The site on this transcriptional repressor posed a mixed chemical problem. It offered aromatic rings to be covered, backbone groups in need of hydrogen-bond partners, and charges of both signs, and a nanobody had to accommodate them all on one surface.

Target sequence: MTIDELLKQHNLRLTKPRQQVFDVLRQSAVPLTISDIAKKCKNVDRASVYRTLVTFDQLHIVSAVAIGWKSYYELAEPFIPHHHHLYCIHCQNAEPIQTPELEQLVGYLSRKHQFAVVKHHFELEGICKNCQQTKQYKK

Starting nanobody: QVQLQESGGGLVQPGGSLRLSCAASGSIFEYLYMGWYRQAPGKQRELVAAISDLGKIKYADSVKGRFTISRDNAKNTVYLQMNSLKPEDTAVYYCTAADQIDDGFYWGQGTQVTVSS

Predicted complex (target, then binder):
Amino acid sequence: MTIDELLKQHNLRLTKPRQQVFDVLRQSAVPLTISDIAKKCKNVDRASVYRTLVTFDQLHIVSAVAIGWKSYYELAEPFIPHHHHLYCIHCQNAEPIQTPELEQLVGYLSRKHQFAVVKHHFELEGICKNCQQTKQYKK
Amino acid sequence: QVQLQESGGGLVQPGGSLRLSCAASGSIFEYLYMGWYRQAPGKQRELVAAISDLGKIKYADSVKGRFTISRDNAKNTVYLQMNSLKPEDTAVYYCTAADQIDDGFYWGQGTQVTVSS
């Protein structure tokens, strides 16, 4: 299902701000702040980016996570492949990872308990390789 | 530029309650990630509670179950309801705002809370 088809199902149009925000997120390898997204849009101010992201969040087009005092956004399934993140609590980097072993475990538990899993959440917070090499963290 | 004004501090007996308020101006309140920090004499500032622009809430472990953060977007105000107060809660409480649009982080002037017999 395309973004345009999904918006039409909710009586919404794919406006220029919506198209641009979607394209910026689709092209990004990492979650982005409103400021990051707005810098990559043309003739779309930050307030319009914010309102678009609120609409996309309500429609499950994007996922949001708060790191420190900022909200970060990325596309949700099915617009990007299923994945999880390693969050560095020192530098705030969010590294995407593929977790096939976790998905196998989720499938096993679903069958064992006869529970139809609709959604699961898995996040790891820790210290990334680069930050582990600094003297501030080594302890 | 966001301006924050705290109110509701004061002197209270242990086991008592206070409600702090923080009025924000200078930006659209809906864009603000609001929080409360506190600083006791001789200690570092610590996060007490936060409520995001999207309504997600977090608390310090030391206040869970006793304090409740809430926001009223119509009044541009965040609240901290403090119940079952202990002498260890004595501190200056600071309202904070992180503006998701301009990336600024702002502090209020602080309000004193004193829990004493």
């Amino acid at each position: 299902m395309t973004i345009d088809e999904l918006l039409k199902q909710h009586n919404l149009r794919l406006t220029k701000p919506r198209q641009q925000v979607f394209d910026v997120l689709r092209q990004s390898a990492v979650p982005l702040t409103i400021s990051d997204i707005a810098k990559k849009c043309k003739n779309v101010d930050r307030a319009s980016v914010y309102r678009t992201l609120v609409t996309f969040d309500q429609l499950h087009i994007v996922s949001a996570v708060a790191i420190g005092w900022k909200s970060y956004y990325e596309l949700a399934e099915p617009f990007i492949p299923h994945h999880h993140h390693l969050y560095c609590i020192h530098c705030q980097n969010a590294e995407p990872i593929q977790t096939p072993e976790l998905e196998q475990l989720v499938g096993y538990l679903s069958r064992k308990h006869q529970f139809a899993v609709v959604k699961h959440h898995f996040e790891l917070e820790g210290i990334c390789k680069n930050c582990q090499q600094t003297k501030q963290y080594k302890k | 530029q966001v301006q924050l004004q705290e109110s509701g501090g004061g002197l209270v007996q242990p086991g008592g309650s206070l409600r702090l308020s923080c009025a924000a101006s200078g930006s659209i309140f809906e864009y603000l990630y609001m929080g409360w920090y506190r600083q006791a004499p001789g200690k570092q500032r610590e996060l007490v509670a936060a409520i995001s622009d999207l309504g997600k809430i977090k608390y310090a472990d030391s206040v869970k179950g006793r304090f409740t953060i809430s926001r009223d977007n119509a009044k541009n105000t965040v609240y901290l309801q403090m119940n079952s107060l202990k002498p260890e809660d004595t501190a200056v409480y600071y309202c904070t705002a992180a503006d998701q649009i301009d990336d600024g982080f702002y502090w209020g002037q602080g309000t004193q809370v004193t829990v004493s017999s």

Numbering ran sequentially along each chain, with no antibody scheme. All structures and binding outcomes were computed predictions, with no affinity measurements behind them.

At the start, the target's loop residue Trp69 lay among binder Tyr33, Tyr37, Leu47, Ala50, Ala98 and Phe105. A target helix presented Tyr50 to all three binding loops (CDRs) and Arg46 to CDR3. A script chose the swaps, making each mutant from the best design so far, called the template.

## Mutant 1: Tyr33Met

Tyr33Met replaced a CDR1 ring that rested against target Ala66 and Trp69. The mutant was predicted to associate more readily than the starting design and became the template. Methionine kept the same partners, so the contacts did not explain the gain, though a flexible chain may have fitted beside the tryptophan more comfortably.

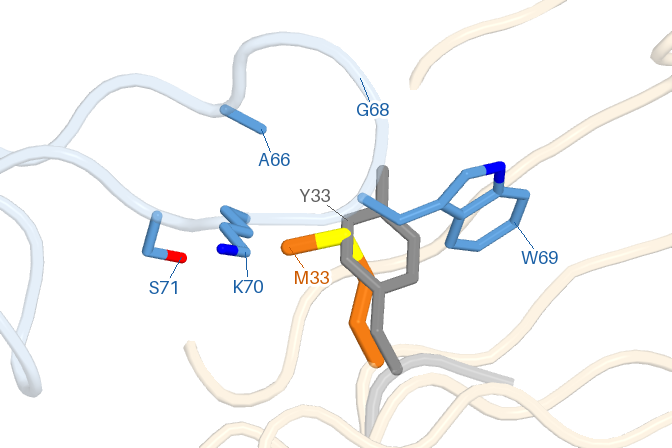
Tyr33Met, with the old side chain in gray, the new in orange, and target residues including Ala66, Trp69 and Lys70 in blue. The close-ups each come from a single predicted structure, whose polar contacts are dashed; the description keeps to bonds found in a majority of the models.

## Mutant 2: Ile57Thr

Ile57Thr changed a CDR2 residue that had no lasting contact with the target. The swap had essentially no effect on predicted binding, and the template stayed. Threonine found no partner either, which probably explained why the added polarity mattered so little.

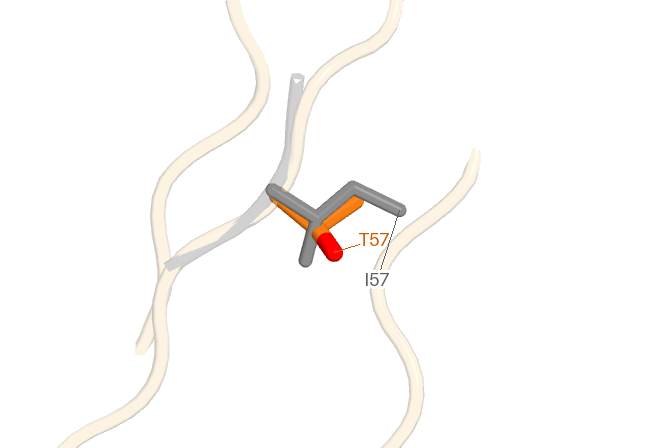
Ile57Thr, with the old binder laid onto the new pose and no target residue near enough to draw.

## Mutant 3: Gln100Met

Gln100Met removed a CDR3 side chain that touched target Tyr50 and hydrogen-bonded to the backbone of target Trp69 and Ser71. With it in place, modelled engagement was far worse than the template's, and no reliable pose emerged. Methionine offered similar length but no amide, suggesting that those backbone bonds anchored the loop.

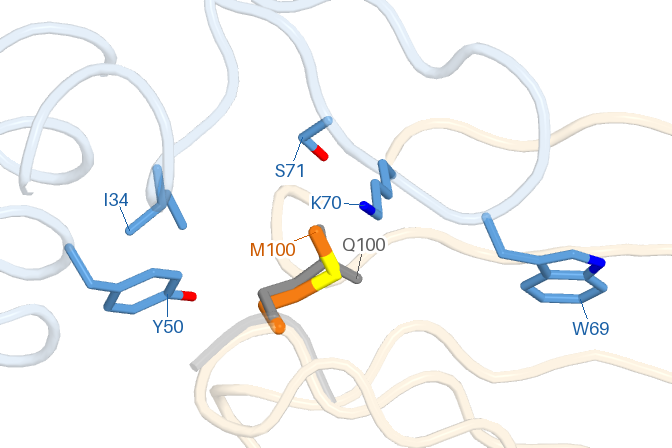
Gln100Met laid onto the earlier design's pose, near target Tyr50, Trp69 and Ser71.

## Mutant 4: Met33Ile and Lys56Arg

Met33Ile altered the CDR1 contact with target Ala66 and Trp69, while Lys56Arg replaced a CDR2 residue bonded to the backbone of target Ala64. This mutant was predicted to associate less readily than the template and was dropped.

Ile33 lay against target Trp69 and Lys70. Arg56 kept the backbone bond but sat near the like charge of target Lys119. Binder Lys58 gained a salt bridge to target Glu125, while binder Asp103 lost its bridge to target Arg46. Repulsion or isoleucine's branching might have hurt, but the swaps were not separated.

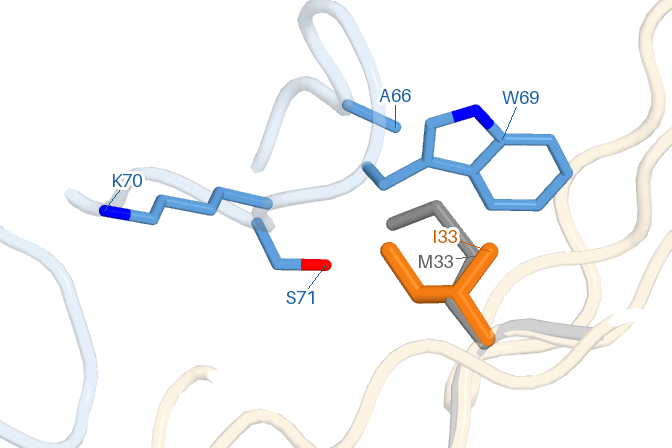
Met33Ile near target Ala66, Trp69 and Lys70, with the old binder laid onto the new pose.

## Mutant 5: Ser52Thr and Leu54Phe

Ser52Thr and Leu54Phe both fell in CDR2, where serine had no steady partner and leucine leaned on target Asp57 and Tyr73. Together they improved predicted binding and were carried forward.

Thr52 only grazed target Ala66, while Phe54 settled on target Ala64, whose backbone lost its bond to binder Lys56. A broad ring plausibly suited the strand surface around a small alanine, although neither swap could be credited alone.

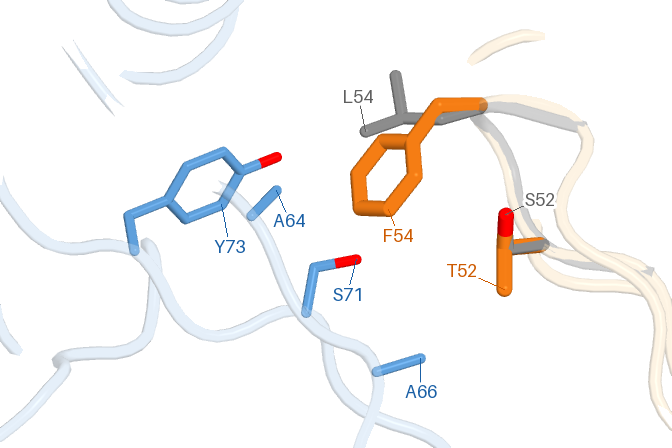
Leu54Phe and Ser52Thr near target Ala64, Ala66 and Tyr73, with the old binder laid onto the new pose.

## Mutant 6: Tyr31Trp and Phe105Tyr

Tyr31Trp enlarged the CDR1 ring on target Tyr50, and Phe105Tyr added a hydroxyl to the CDR3 ring on target Trp69. With these in place, computed engagement was worse, and the template was retained.

Trp31 reached target Ala47 as well as Tyr50, and Tyr105 added a hydrogen bond to target Trp69. The richer contacts left the decline unexplained. Fitting a larger ring or stripping water from a hydroxyl may have cost more than it returned.

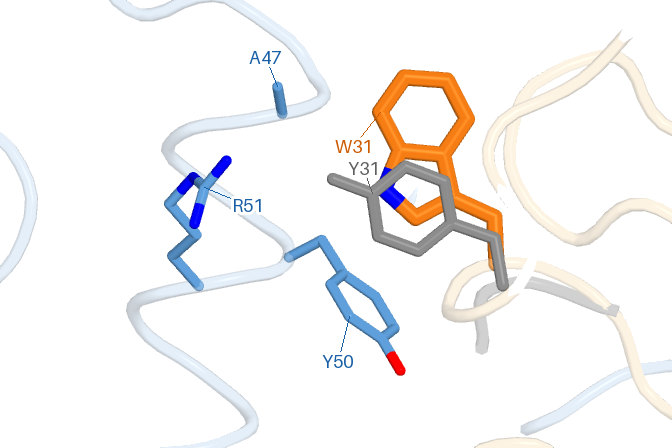
Tyr31Trp beside target Ala47, Tyr50 and Arg51.

## Mutant 7: Ala50Pro and Phe105Leu

Ala50Pro in CDR2 and Phe105Leu in CDR3 changed residues that flanked target Trp69. The mutant was predicted to associate far less readily than the template. Leu105 still met the tryptophan, now joined by binder Thr96, but Pro50 lost steady contact. Proline might have distorted the binder's backbone, or leucine might have covered the indole less well than a ring.

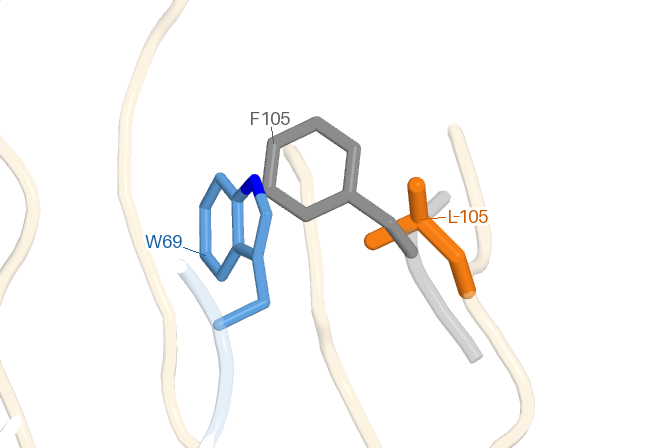
Phe105Leu beside target Trp69.

## Mutant 8: Asp53Tyr

Asp53Tyr replaced a CDR2 carboxylate that hydrogen-bonded to target Tyr50 and Ser71. This single swap greatly weakened predicted binding. Tyr53 merely brushed target Tyr50, while binder Met33 parted from target Lys70 and Ser71, and binder Phe54 from target Ala64. The bulky ring apparently gave up a polar anchor and unsettled its neighbours too.

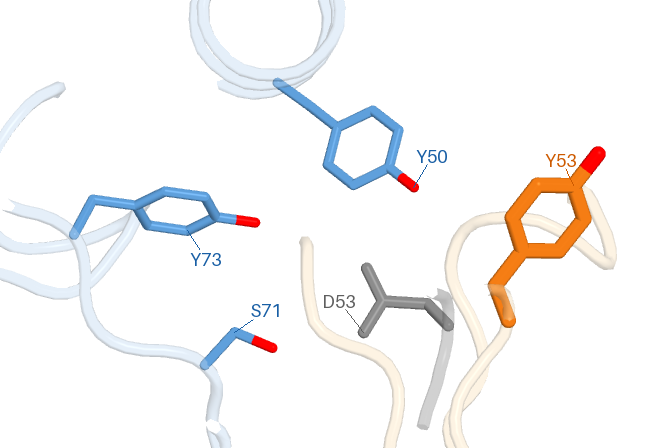
Asp53Tyr with target Tyr50, Ser71 and Tyr73.

## Mutant 9: Asp53Met and Lys58Asn

Asp53Met removed the same partner of target Tyr50 and Ser71, and Lys58Asn removed the CDR2 charge paired with target Glu125. With both in place, the target was predicted to be engaged far worse than by the template.

Met53 touched target Tyr50 without hydrogen bonding, Asn58 had no stable partner, and binder Asp103 lost its salt bridge to target Arg46. Nonpolar contact seemed a poor substitute for the polar pairings.

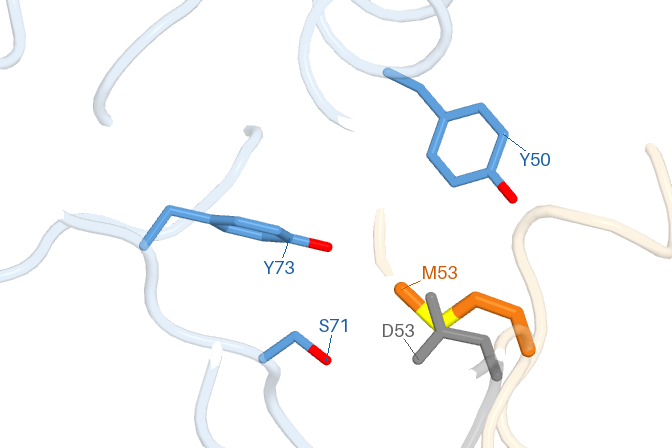
Asp53Met with target Tyr50, Ser71 and Tyr73.

## Mutant 10: Gly35Val and Thr52Ile

Gly35Val in CDR1 and Thr52Ile in CDR2 enlarged residues that skimmed target Trp69 and Ala66, respectively. The mutant was predicted to associate far less readily than the template and could not be placed with confidence. Valine might have filled space that the tryptophan needed, but crowding by isoleucine remained possible too.

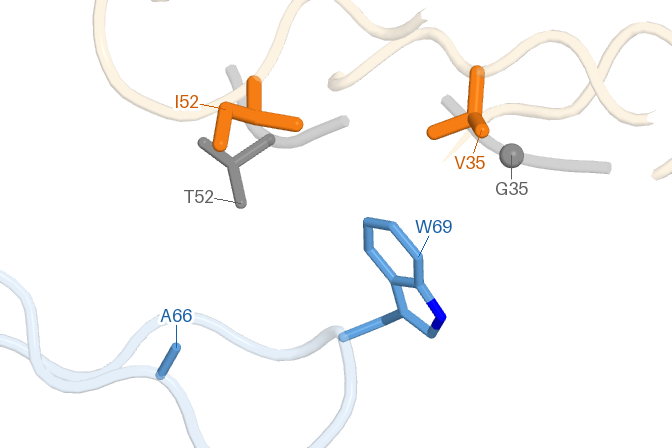
Thr52Ile and Gly35Val with target Ala66 and Trp69.

## Mutant 11: Gln100Tyr and Phe105Asn

Gln100Tyr replaced the amide bonded to the backbone of target Trp69 and Ser71, and Phe105Asn replaced a ring lying on that tryptophan. The pair sharply weakened predicted binding and left no trustworthy pose. Losing the glutamine could have sufficed, as with Gln100Met, though a small polar residue at binder position 105 may have added to the damage.

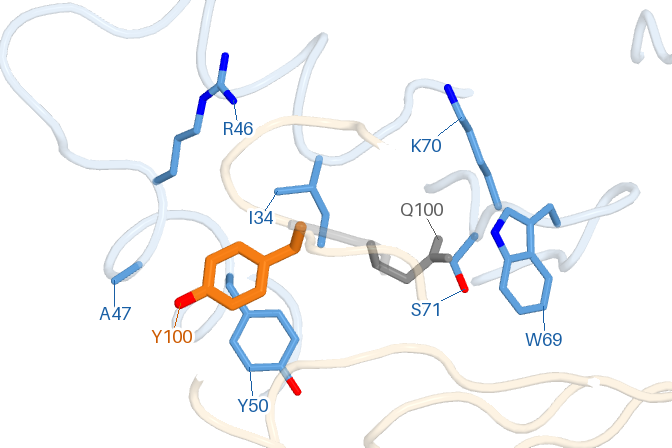
Gln100Tyr among target Tyr50, Trp69, Lys70 and Ser71.

## Mutant 12: Asp53Asn and Asp102Leu

Asp53Asn neutralized the group bonded to target Tyr50 and Ser71, while Asp102Leu changed a CDR3 residue at the fringe of target Arg46. With these swaps, modelled engagement was worse than the template's.

Asn53 lost the hydrogen bonds and scarcely reached target Tyr50, whereas Leu102 remained peripheral. Since asparagine nearly matched aspartate in shape, binder position 53 probably needed the carboxylate itself, though the swap was not tested alone.

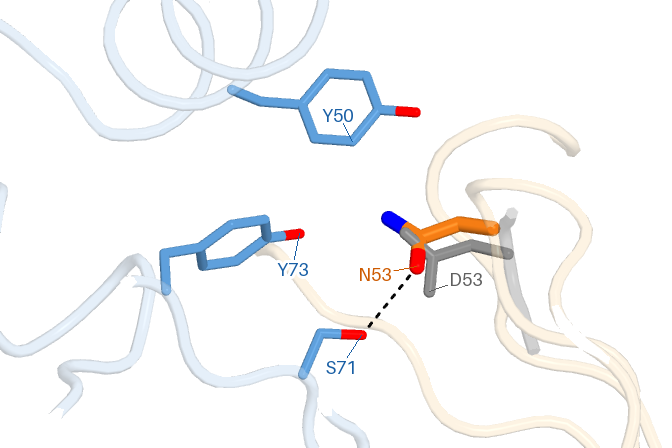
Asp53Asn with target Tyr50, Ser71 and Tyr73.

## Mutant 13: Ile101Val and Asp102Asn

Ile101Val trimmed a CDR3 residue that lay against target Arg46 and Tyr50 and bonded to that arginine through its own backbone. Asp102Asn neutralized its neighbour, which only grazed the arginine. The mutant was predicted to associate more readily and became the template.

Both positions kept their contacts. Elsewhere, binder Asp103 gained a salt bridge to target Lys70, binder Met33 left target Ala66 and Ser71, and binder Asp53 lost its bond to target Tyr50. A small adjustment of CDR3, due to either swap or both, may have favored the new bridge.

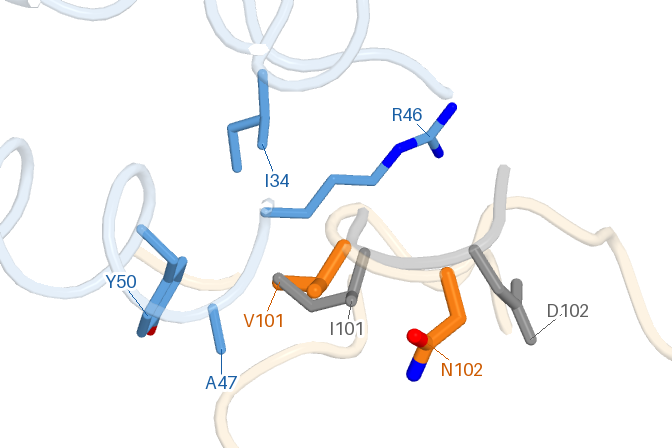
Ile101Val and Asp102Asn near target Ile34, Arg46 and Tyr50.

## Mutant 14: Tyr31Ser and Gln100Pro

Tyr31Ser removed the ring on target Tyr50. Gln100Pro removed the side chain that touched target Lys70 and bonded to the neighbouring backbone. Together they greatly weakened predicted binding, and no dependable pose was found. Proline could not supply glutamine's bonds and might have bent CDR3, while serine offered little surface for covering a ring.

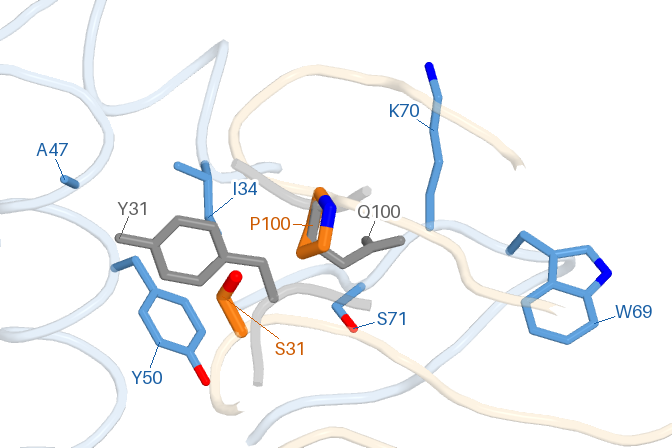
Gln100Pro and Tyr31Ser with target Tyr50, Trp69 and Ser71.

## Mutant 15: Phe54Tyr and Gln100Asn

Phe54Tyr added a hydroxyl to the ring on target Ala64, Val65 and Ser71, and Gln100Asn shortened the amide bonded to the backbone of target Trp69 and Ser71. With both in place, computed engagement was worse than the template's.

Tyr54 stayed on target Ala64 and bonded to the backbone of target Ala66. Asn100 held only target Ser71, and binder Asp53 switched from that serine to target Tyr50. The shorter amide probably lacked glutamine's reach, although the tyrosine could also have contributed.

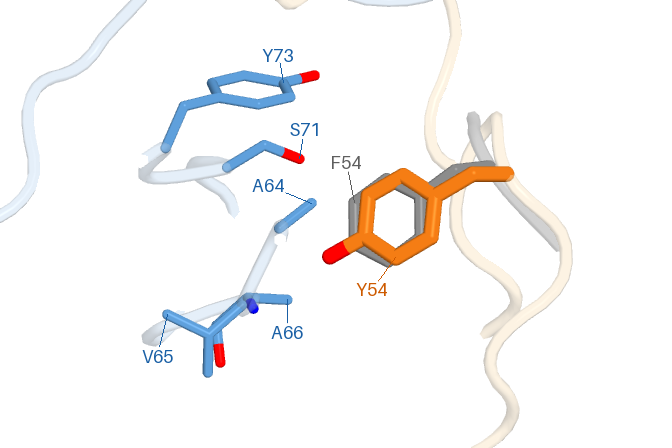
Phe54Tyr beside target Ala64, Val65, Ala66 and Ser71.

## Mutant 16: Tyr31Asp and Asp53Asn

Tyr31Asp replaced the ring on target Tyr50 with a charge, and Asp53Asn neutralized the partner of target Ser71. The mutant was predicted to associate far less readily than the template. Asp31 still touched target Tyr50, but Asn53 again made no hydrogen bond to the target. That loss, perhaps compounded by pressing a carboxylate against an aromatic ring, was a likely cause.

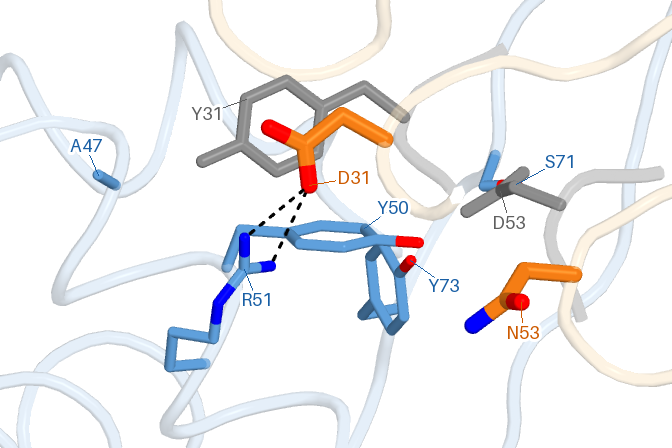
Asp53Asn and Tyr31Asp with target Tyr50, Arg51 and Ser71.

## What the target wanted

The best design was mutant 13, carrying Tyr33Met, Ser52Thr, Leu54Phe, Ile101Val and Asp102Asn. Its predicted binding was far better than the starting design's, and its interface was modelled with confidence.

Final nanobody: QVQLQESGGGLVQPGGSLRLSCAASGSIFEYLMMGWYRQAPGKQRELVAAITDFGKIKYADSVKGRFTISRDNAKNTVYLQMNSLKPEDTAVYYCTAADQVNDGFYWGQGTQVTVSS

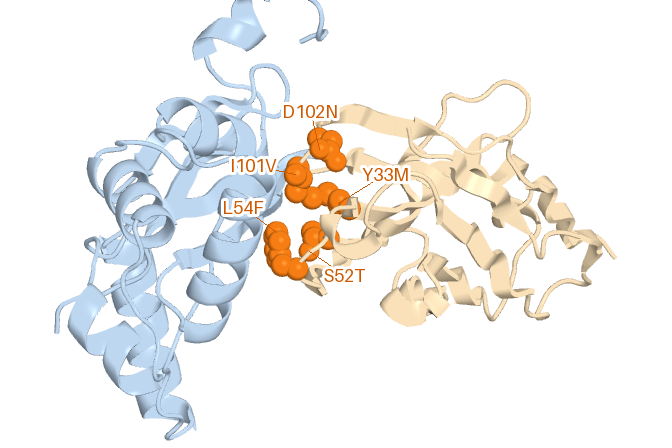
The whole final complex, with the target pale blue, the binder pale orange, and side chains that differ from the start as orange spheres.

The predictions favored a largely nonpolar enclosure for target Trp69, built from binder Met33, Ala50, Ala98 and Phe105 with framework Tyr37 and Leu47. Binder Tyr31 and Val101 covered target Tyr50, and the ring of binder Phe54 covered the strand at target Ala64 and Val65.

The clearest polar preferences, each supported by a single swap, were for binder Gln100, whose long amide reached the backbone of target Trp69 and Ser71, and binder Asp53, whose short carboxylate met target Ser71. Complementary charges completed the interface: binder Asp103 paired with target Arg46 and Lys70, and binder Lys56 and Lys58 with target Glu123 and Glu125, respectively.

The predictions disfavored every mutant that replaced binder Gln100 or Asp53. On the weaker evidence of paired swaps, they also argued against replacing binder Tyr31 or Phe105, placing proline at position 50, or adding bulk at Gly35 and Thr52 together. Side chains of suitable length and polarity appeared to matter more than extra contacts.